Engineer: What surface does this nanobody cover?

Analyst: It covers a leucine-rich helix and the neighbouring strands and loops of a response regulatory domain-containing protein from Chloroflexota. Every structure and effect here comes from a prediction model, with nothing measured in a lab.

Engineer: Here are the sequences, numbered sequentially rather than by an antibody scheme.

Target: MTQNSENPLALIIEDDPDAATIFSQALQAAEFEVETATTGTQALERLKYTAPAVVILDMHLPYVAGADILDYINTEPRLMKTQVIIITGDHELANDPALQQQGRVIQILVKPVIYSRLHDLAQLLKLSIKGGTP

Starting nanobody: QVQLVESGGGSAQPGGSLRLSCAVSGSNFIIFLMGWFRQAPGKQRELVARIFVRNGFTNYADSVKGRFTISRDNGWNTVYLQSNSLKPEDSAVYYCNVYVDNLITGEFTEYWGQGTQVTVSS

Predicted complex (target, then binder):
């Protein structure tokens, strides 16, 4: 494996393997290094040992709720620069004031999410990854 | 559907201040990224400052750090550039730039303002 410390890390948290593949390909095309977690438990374990620049979070997870993952990211000082993109099929959740107030969440995308939309967002996100902290 | 109205340009003395504003109006979109670029005669357009609207993350060109501050209003429809300690090399046409998440097409769409002149005496 070629070590490229300049490519930012993306963690994709998605239990649907077809969706995870599409999201992974979109982020890789935007020159992110990609890891995938298929359960909330796996995602929390990876977040203990990595500091992704961006987390792609599907809120529909079987064991650990997406809100618990958001809470961990928000409260862990090591992850202060981690930004979150939420993907959900629930329009009511997308408009939930509590979710809208999460400071790490940079965008909420309502399913279906196609490759080009996530790729475009990833390209735009890279503009800020090397920048300052709010 | 999206309209940008820039204001706040004009003339200043070295060391002076100007505040640029860009108001975004329209429907069926959510603003994702807002910012300012500038272009001096004979030069390429360059980033001055940008802000990710939802989380407030900012980027600044090295040439303006510490002197310029980008901000947004509470409604996230207007972006400001507070430009302090102005220098003659800050003279340029300043352009508002926004990316919106178009709720009809599901695509990010880029919009540019018409530009506002900033002139700092040499």
């Amino acid at each position: 494996m070629t070590q490229n410390s300049e490519n930012p890390l993306a963690l994709i948290i998605e239990d649907d393997p077809d969706a995870a593949t599409i999201f992974s390909q979109a982020l890789q095309a935007a020159e992110f290094e990609v890891e995938t977690a298929t359960t909330g438990t796996q995602a929390l374990e990876r977040l203990k040992y990595t500091a992704p620049a961006v987390v792609i979070l599907d809120m529909h997870l079987p064991y650990v709720a997406g809100a618990d993952i958001l809470d961990y990211i928000n409260t862990e000082p090591r992850l202060m620069k981690t930004q979150v993109i939420i993907i959900t099929g629930d329009h009511e959740l997308a408009n939930d004031p509590a979710l809208q107030q999460q400071g790490r969440v940079i965008q909420i995308l309502v399913k279906p999410v196609i490759y080009s939309r996530l790729h475009d967002l990833a390209q735009l996100l890279k503009l800020s990854i090397k920048g300052g902290t709010p | 559907q999206v309209q940008l109205v820039e204001s706040g340009g004009g003339s200043a003395q070295p060391g002076g201040s100007l505040r640029l504003s860009c108001a975004v109006s329209g429907s069926n979109f959510i603003i994702f990224l807002m910012g300012w670029f500038r272009q001096a005669p004979g030069k390429q357009r360059e980033l001055v400052a940008r802000i990710f609207v939802r989380n407030g993350f900012t980027n600044y060109a090295d040439s303006v750090k510490g002197r310029f501050t980008i901000s947004r209003d509470n409604g996230w429809n207007t972006v400001y550039l507070q430009s302090n300690s102005l220098k003659p090399e800050d003279s340029a046409v300043y352009y508002c730039n926004v990316y919106v998440d178009n709720l009809i097409t599901g695509e990010f769409t880029e919009y540019w303002g018409q530009g506002t002149q900033v002139t700092v005496s040499s």

The first step is R54N+Y99F, in CDR2 and CDR3. What happens?

Analyst: It is predicted to bind more weakly. Binder R54 starts out hydrogen-bonded to target Q100, and binder Y99 rests on target L124. Asparagine shortens the reach and phenylalanine drops a hydroxyl, but the variant has no reliable pose to show which matters.

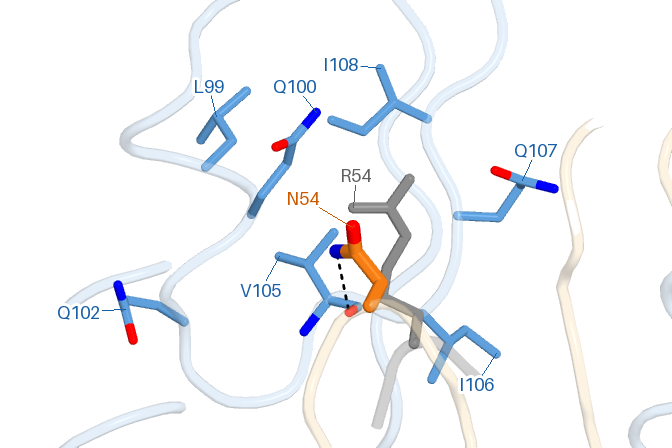
R54N near target Q100 and I106, with the old side chain gray, the new one orange and target residues blue. These views use one predicted model apiece and draw its polar contacts as dashes; the discussion ignores those that don't recur across predictions.

Engineer: And F32L+N55V?

Analyst: That is expected to hurt, and the placement becomes uncertain. Leucine offers less surface than binder F32 lays against target L121 and L124, while valine cannot reproduce N55's hydrogen bond to target Q83.

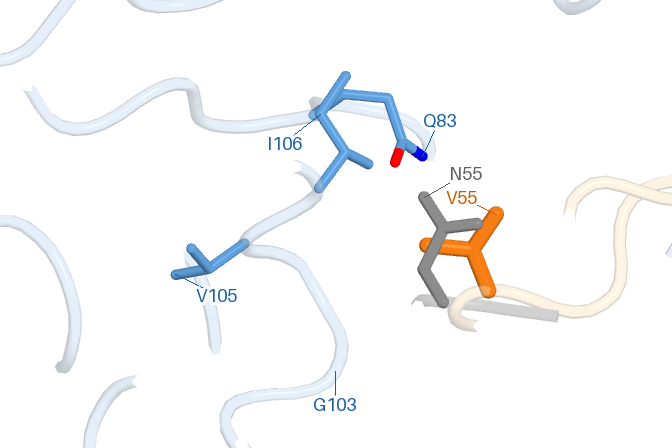
N55V beside target Q83, G103 and I106.

Engineer: What about R54K+F108R?

Analyst: The pair is predicted to impair binding, leaving no dependable pose. Lysine keeps the charge at binder position 54. Replacing F108, however, puts a charge where a ring meets target L121 and L124, plausibly a poor fit.

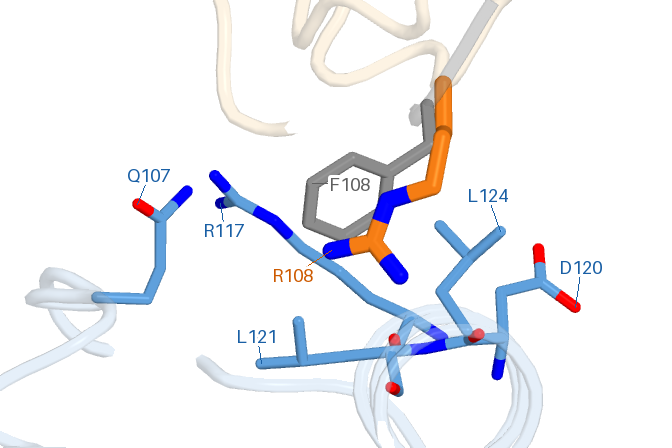
F108R, overlaid on the earlier pose, near target D120, L121 and L124.

Engineer: How does R54E+N59I fare?

Analyst: It is predicted to bind more weakly, with no settled orientation. Glutamate reverses the binder's charge beside target Q100, and isoleucine replaces a polar amide against target S128. Either could be responsible.

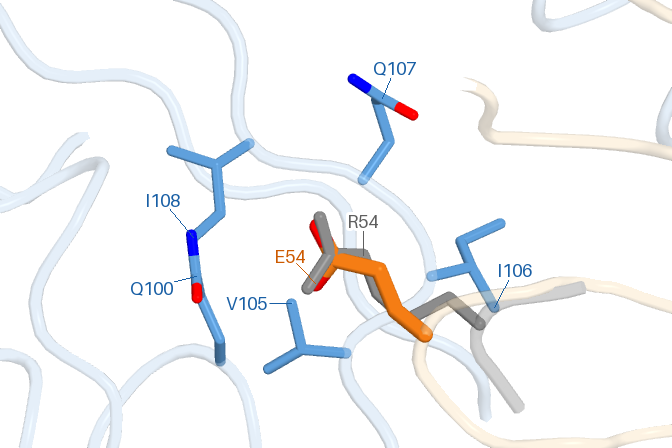
R54E near target Q100, V105 and I106.

Engineer: Next is I31V+G106Y, in CDR1 and CDR3.

Analyst: This is expected to help, and becomes the current lead. Binder G106 only grazes target R117, whereas tyrosine lies against it, and aromatic rings pair well with arginine. That suggests an explanation, although V31, which like I31 makes no lasting contact, may contribute.

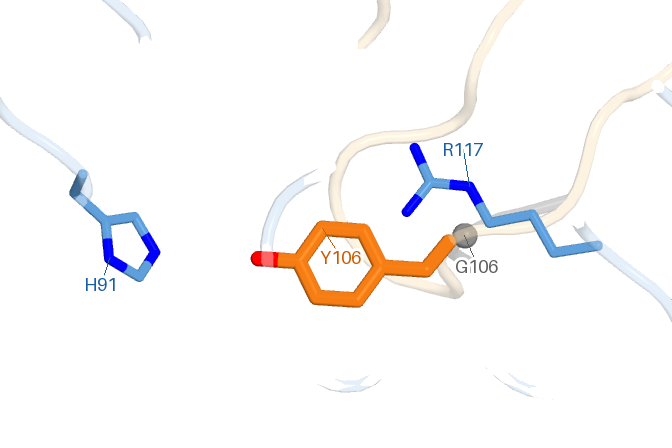
G106Y with target H91 and R117.

Engineer: On that background, R50W+F108T?

Analyst: The combination is predicted to impair binding and cannot be placed with confidence. A rigid, bulky ring replaces flexible binder R50 against target L127, and threonine probably covers less of target R117 and L121 than F108 does.

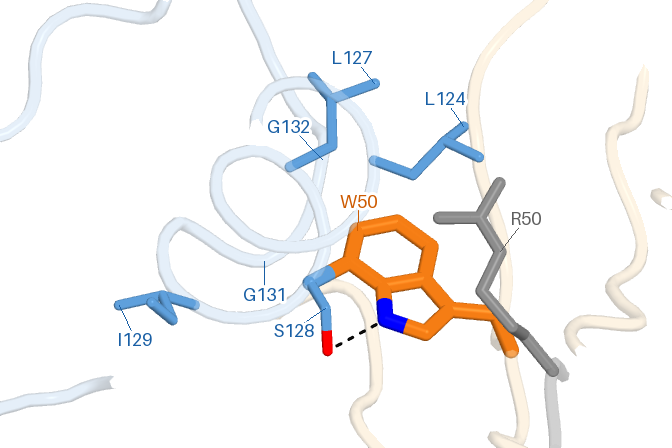
R50W near target L124, L127 and S128.

Engineer: What does N55Q+D101Y do?

Analyst: It is expected to hurt badly, with no trustworthy pose. Glutamine lengthens the binder side chain next to target I106. Tyrosine removes the charge behind binder D101's salt bridge to target R117, perhaps the larger loss.

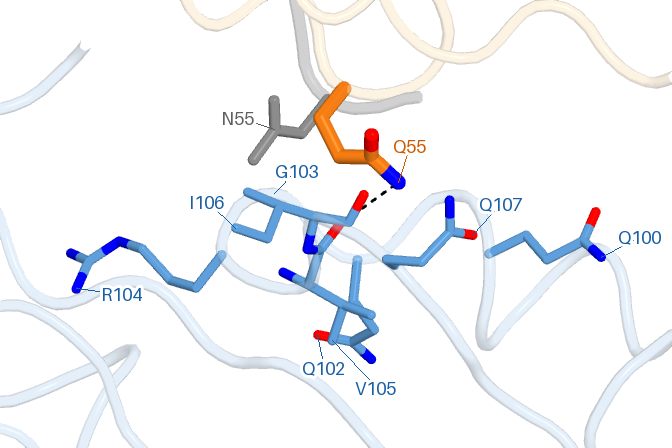
N55Q near target G103, R104 and I106.

Engineer: And R54K+Y106R?

Analyst: Predicted binding is essentially unchanged, so the current lead stays. Binder K54 keeps the hydrogen bond to target Q100. Binder R106 makes a backbone hydrogen bond with target R117 but brings like charges together, so gains and costs may cancel.

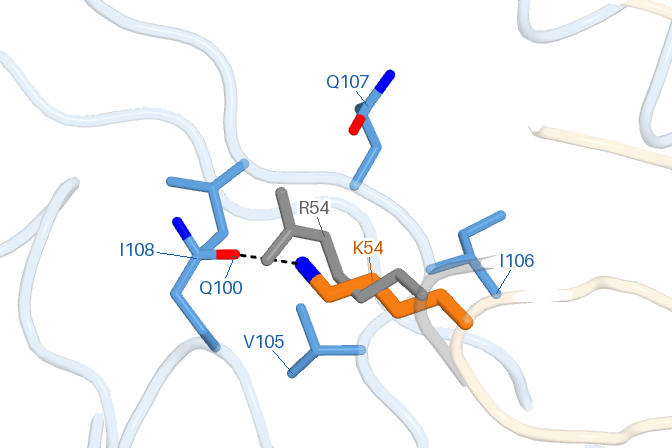
R54K beside target Q100 and I106.

Engineer: How about R54Y+D101N?

Analyst: That is predicted to bind far more weakly, and its pose is unresolved. The binder trades a flexible cation for a ring near target Q100. Asparagine keeps roughly aspartate's shape without its charge, again pointing to the salt bridge with target R117.

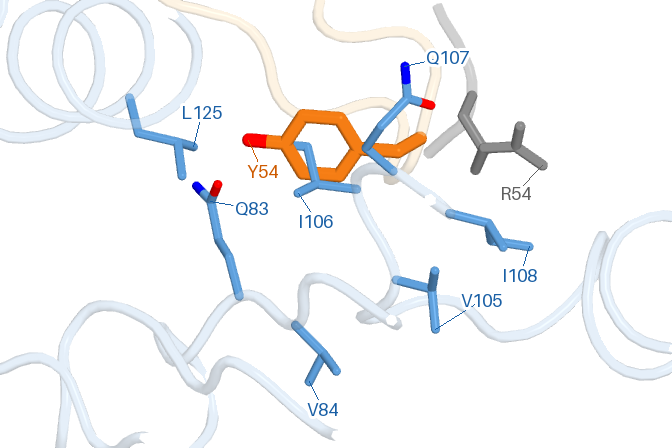
R54Y, overlaid on the earlier pose, near target V105, I106 and I108.

Engineer: Then D101G+F108Y, both in CDR3?

Analyst: They are predicted to impair binding severely, leaving the placement in doubt. Glycine removes the binder's acidic partner for target R117, and tyrosine adds a hydroxyl to the ring touching target L121. The effects cannot be separated.

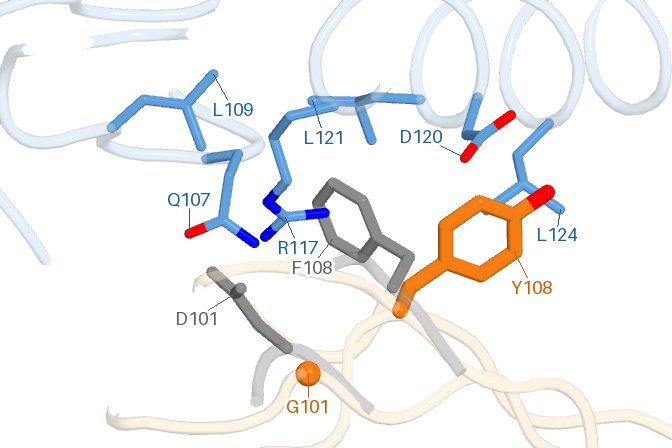
D101G+F108Y near target R117, D120 and L121.

Engineer: What of Y99R+Y106W?

Analyst: This is expected to hurt, though the pose holds. Binder R99 still touches target L124, and W106 lies against target R117, adding a backbone hydrogen bond. Contacts shift in CDR2, where F52 and N59 lose theirs with target S128, which may explain the decline.

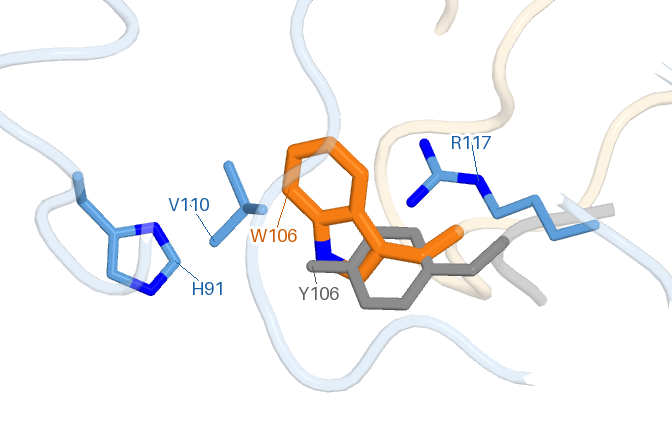
Y106W with target H91, V110 and R117.

Engineer: And F52D+Y99F?

Analyst: The variant is predicted to bind much more weakly, with no convincing pose. Binder F52 sits against target I106, L125 and S128, a largely greasy spot where aspartate is probably costly to bury. Y99F also removes a hydroxyl from the ring on target L124.

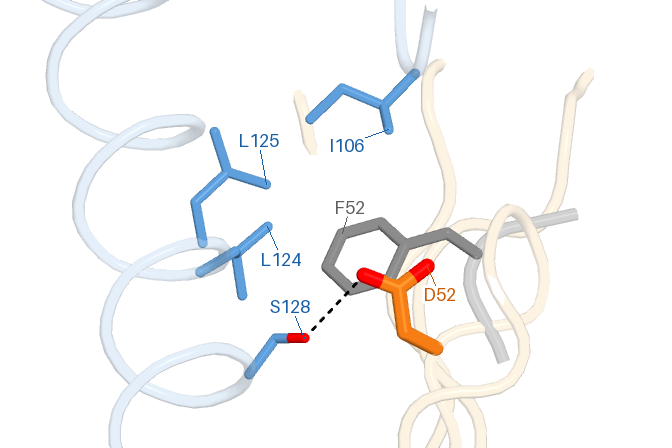
F52D near target I106, L125 and S128.

Engineer: What happens with R54S+Y99R?

Analyst: It is expected to hurt greatly, and no arrangement is reliable. Serine is probably too short to replace binder R54 against target Q100, V105, I106 and I108. Arginine at 99 keeps a pose alongside Y106W, which casts suspicion on the serine.

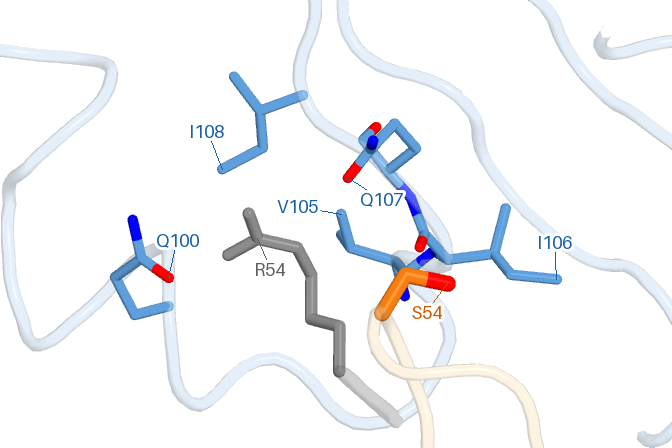
R54S, overlaid on the earlier pose, near target Q100, V105 and I106.

Engineer: Now M34S+R54K, in CDR1 and CDR2?

Analyst: That is predicted to improve binding, and becomes the current lead. Binder K54 retains the hydrogen bond to target Q100 but packs less, while position 34 has no stable target contact either way. Binder F108 gains target D120, and F32 loses target Q107. These contacts do not clearly explain the gain.

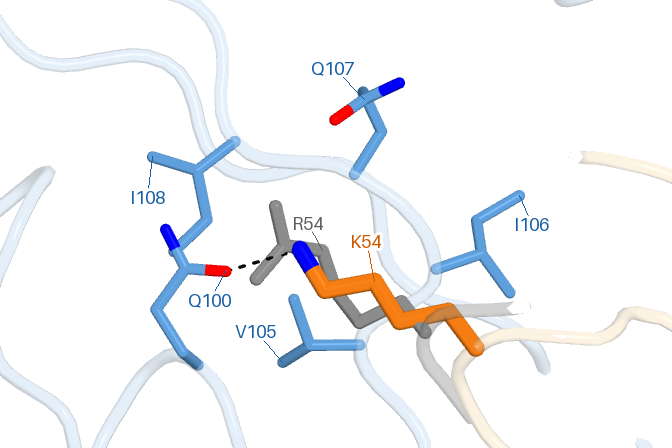
R54K near target Q100, V105 and I106.

Engineer: And I30T+T58A, in the same loops?

Analyst: This is predicted to bind far more tightly, so both are carried forward. Neither position touches the target consistently, before or after. Yet binder F52 gains target Q83, K54 reaches target V105, and N55 hydrogen-bonds to the backbone of target R104. The substitutions may let CDR2 settle differently, though neither can be credited alone.

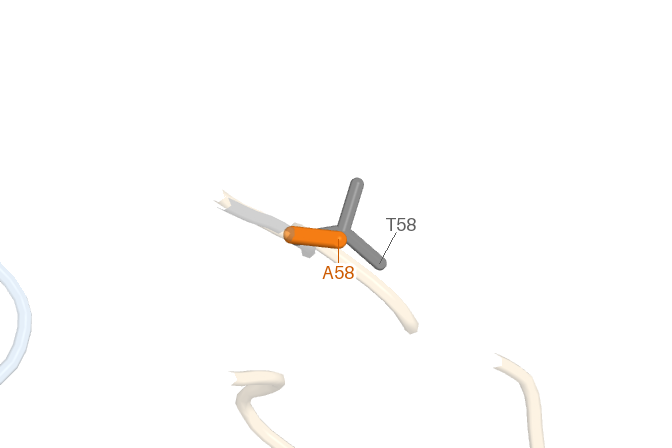
T58A, with no target residue close enough to draw.

Engineer: What about L33P+R50K?

Analyst: It is predicted to impair binding sharply, with no clear pose. Binder L33 touches target L124, and proline may distort CDR1. Lysine may not reproduce R50's hydrogen bond to the backbone of target L127. The current lead stays.

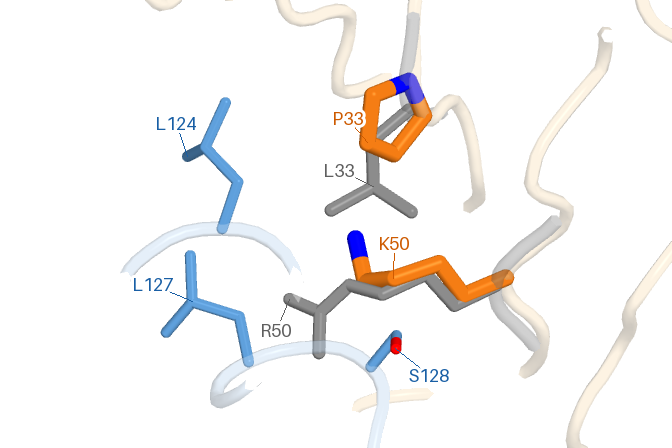
L33P+R50K, overlaid on the earlier pose, near target L124, L127 and S128.

Engineer: Which design is best overall?

Analyst: The one carrying I30T+I31V+M34S+R54K+T58A+G106Y. It has a confidently modelled interface and is predicted to bind far more tightly than the start.

Final nanobody: QVQLVESGGGSAQPGGSLRLSCAVSGSNFTVFLSGWFRQAPGKQRELVARIFVKNGFANYADSVKGRFTISRDNGWNTVYLQSNSLKPEDSAVYYCNVYVDNLITYEFTEYWGQGTQVTVSS

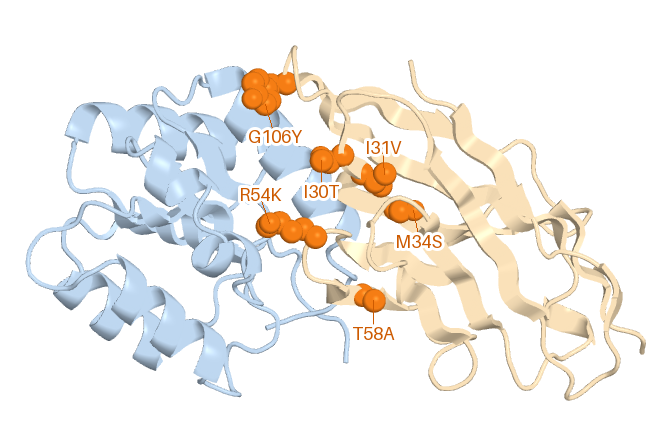
The final complex, with the target pale blue, the binder pale orange and side chains differing from the start as orange spheres.

Engineer: So what does this target want?

Analyst: The predictions favor hydrophobic cover for target I106, L121, L124 and L125, supplied by binder F32, L33, F52, Y99 and F108. At target R117 they favor the acid D101, with Y106 alongside. Around the edges they favor hydrogen-bonding side chains: binder lysine or arginine at 54 for target Q100, N55 for target Q83 and the nearby loop backbone, and R50 and N59 for the backbone of target L127 and S128. Smaller residues at binder positions 30, 31, 34 and 58 accompany the gains without steady contact.

Because substitutions come in pairs, each preference is an inference. The predictions argue against removing the binder's charge at 101, placing short, acidic or aromatic residues at 54, putting proline at 33, or trading the rings at 52 and 108 for charged or small polar side chains.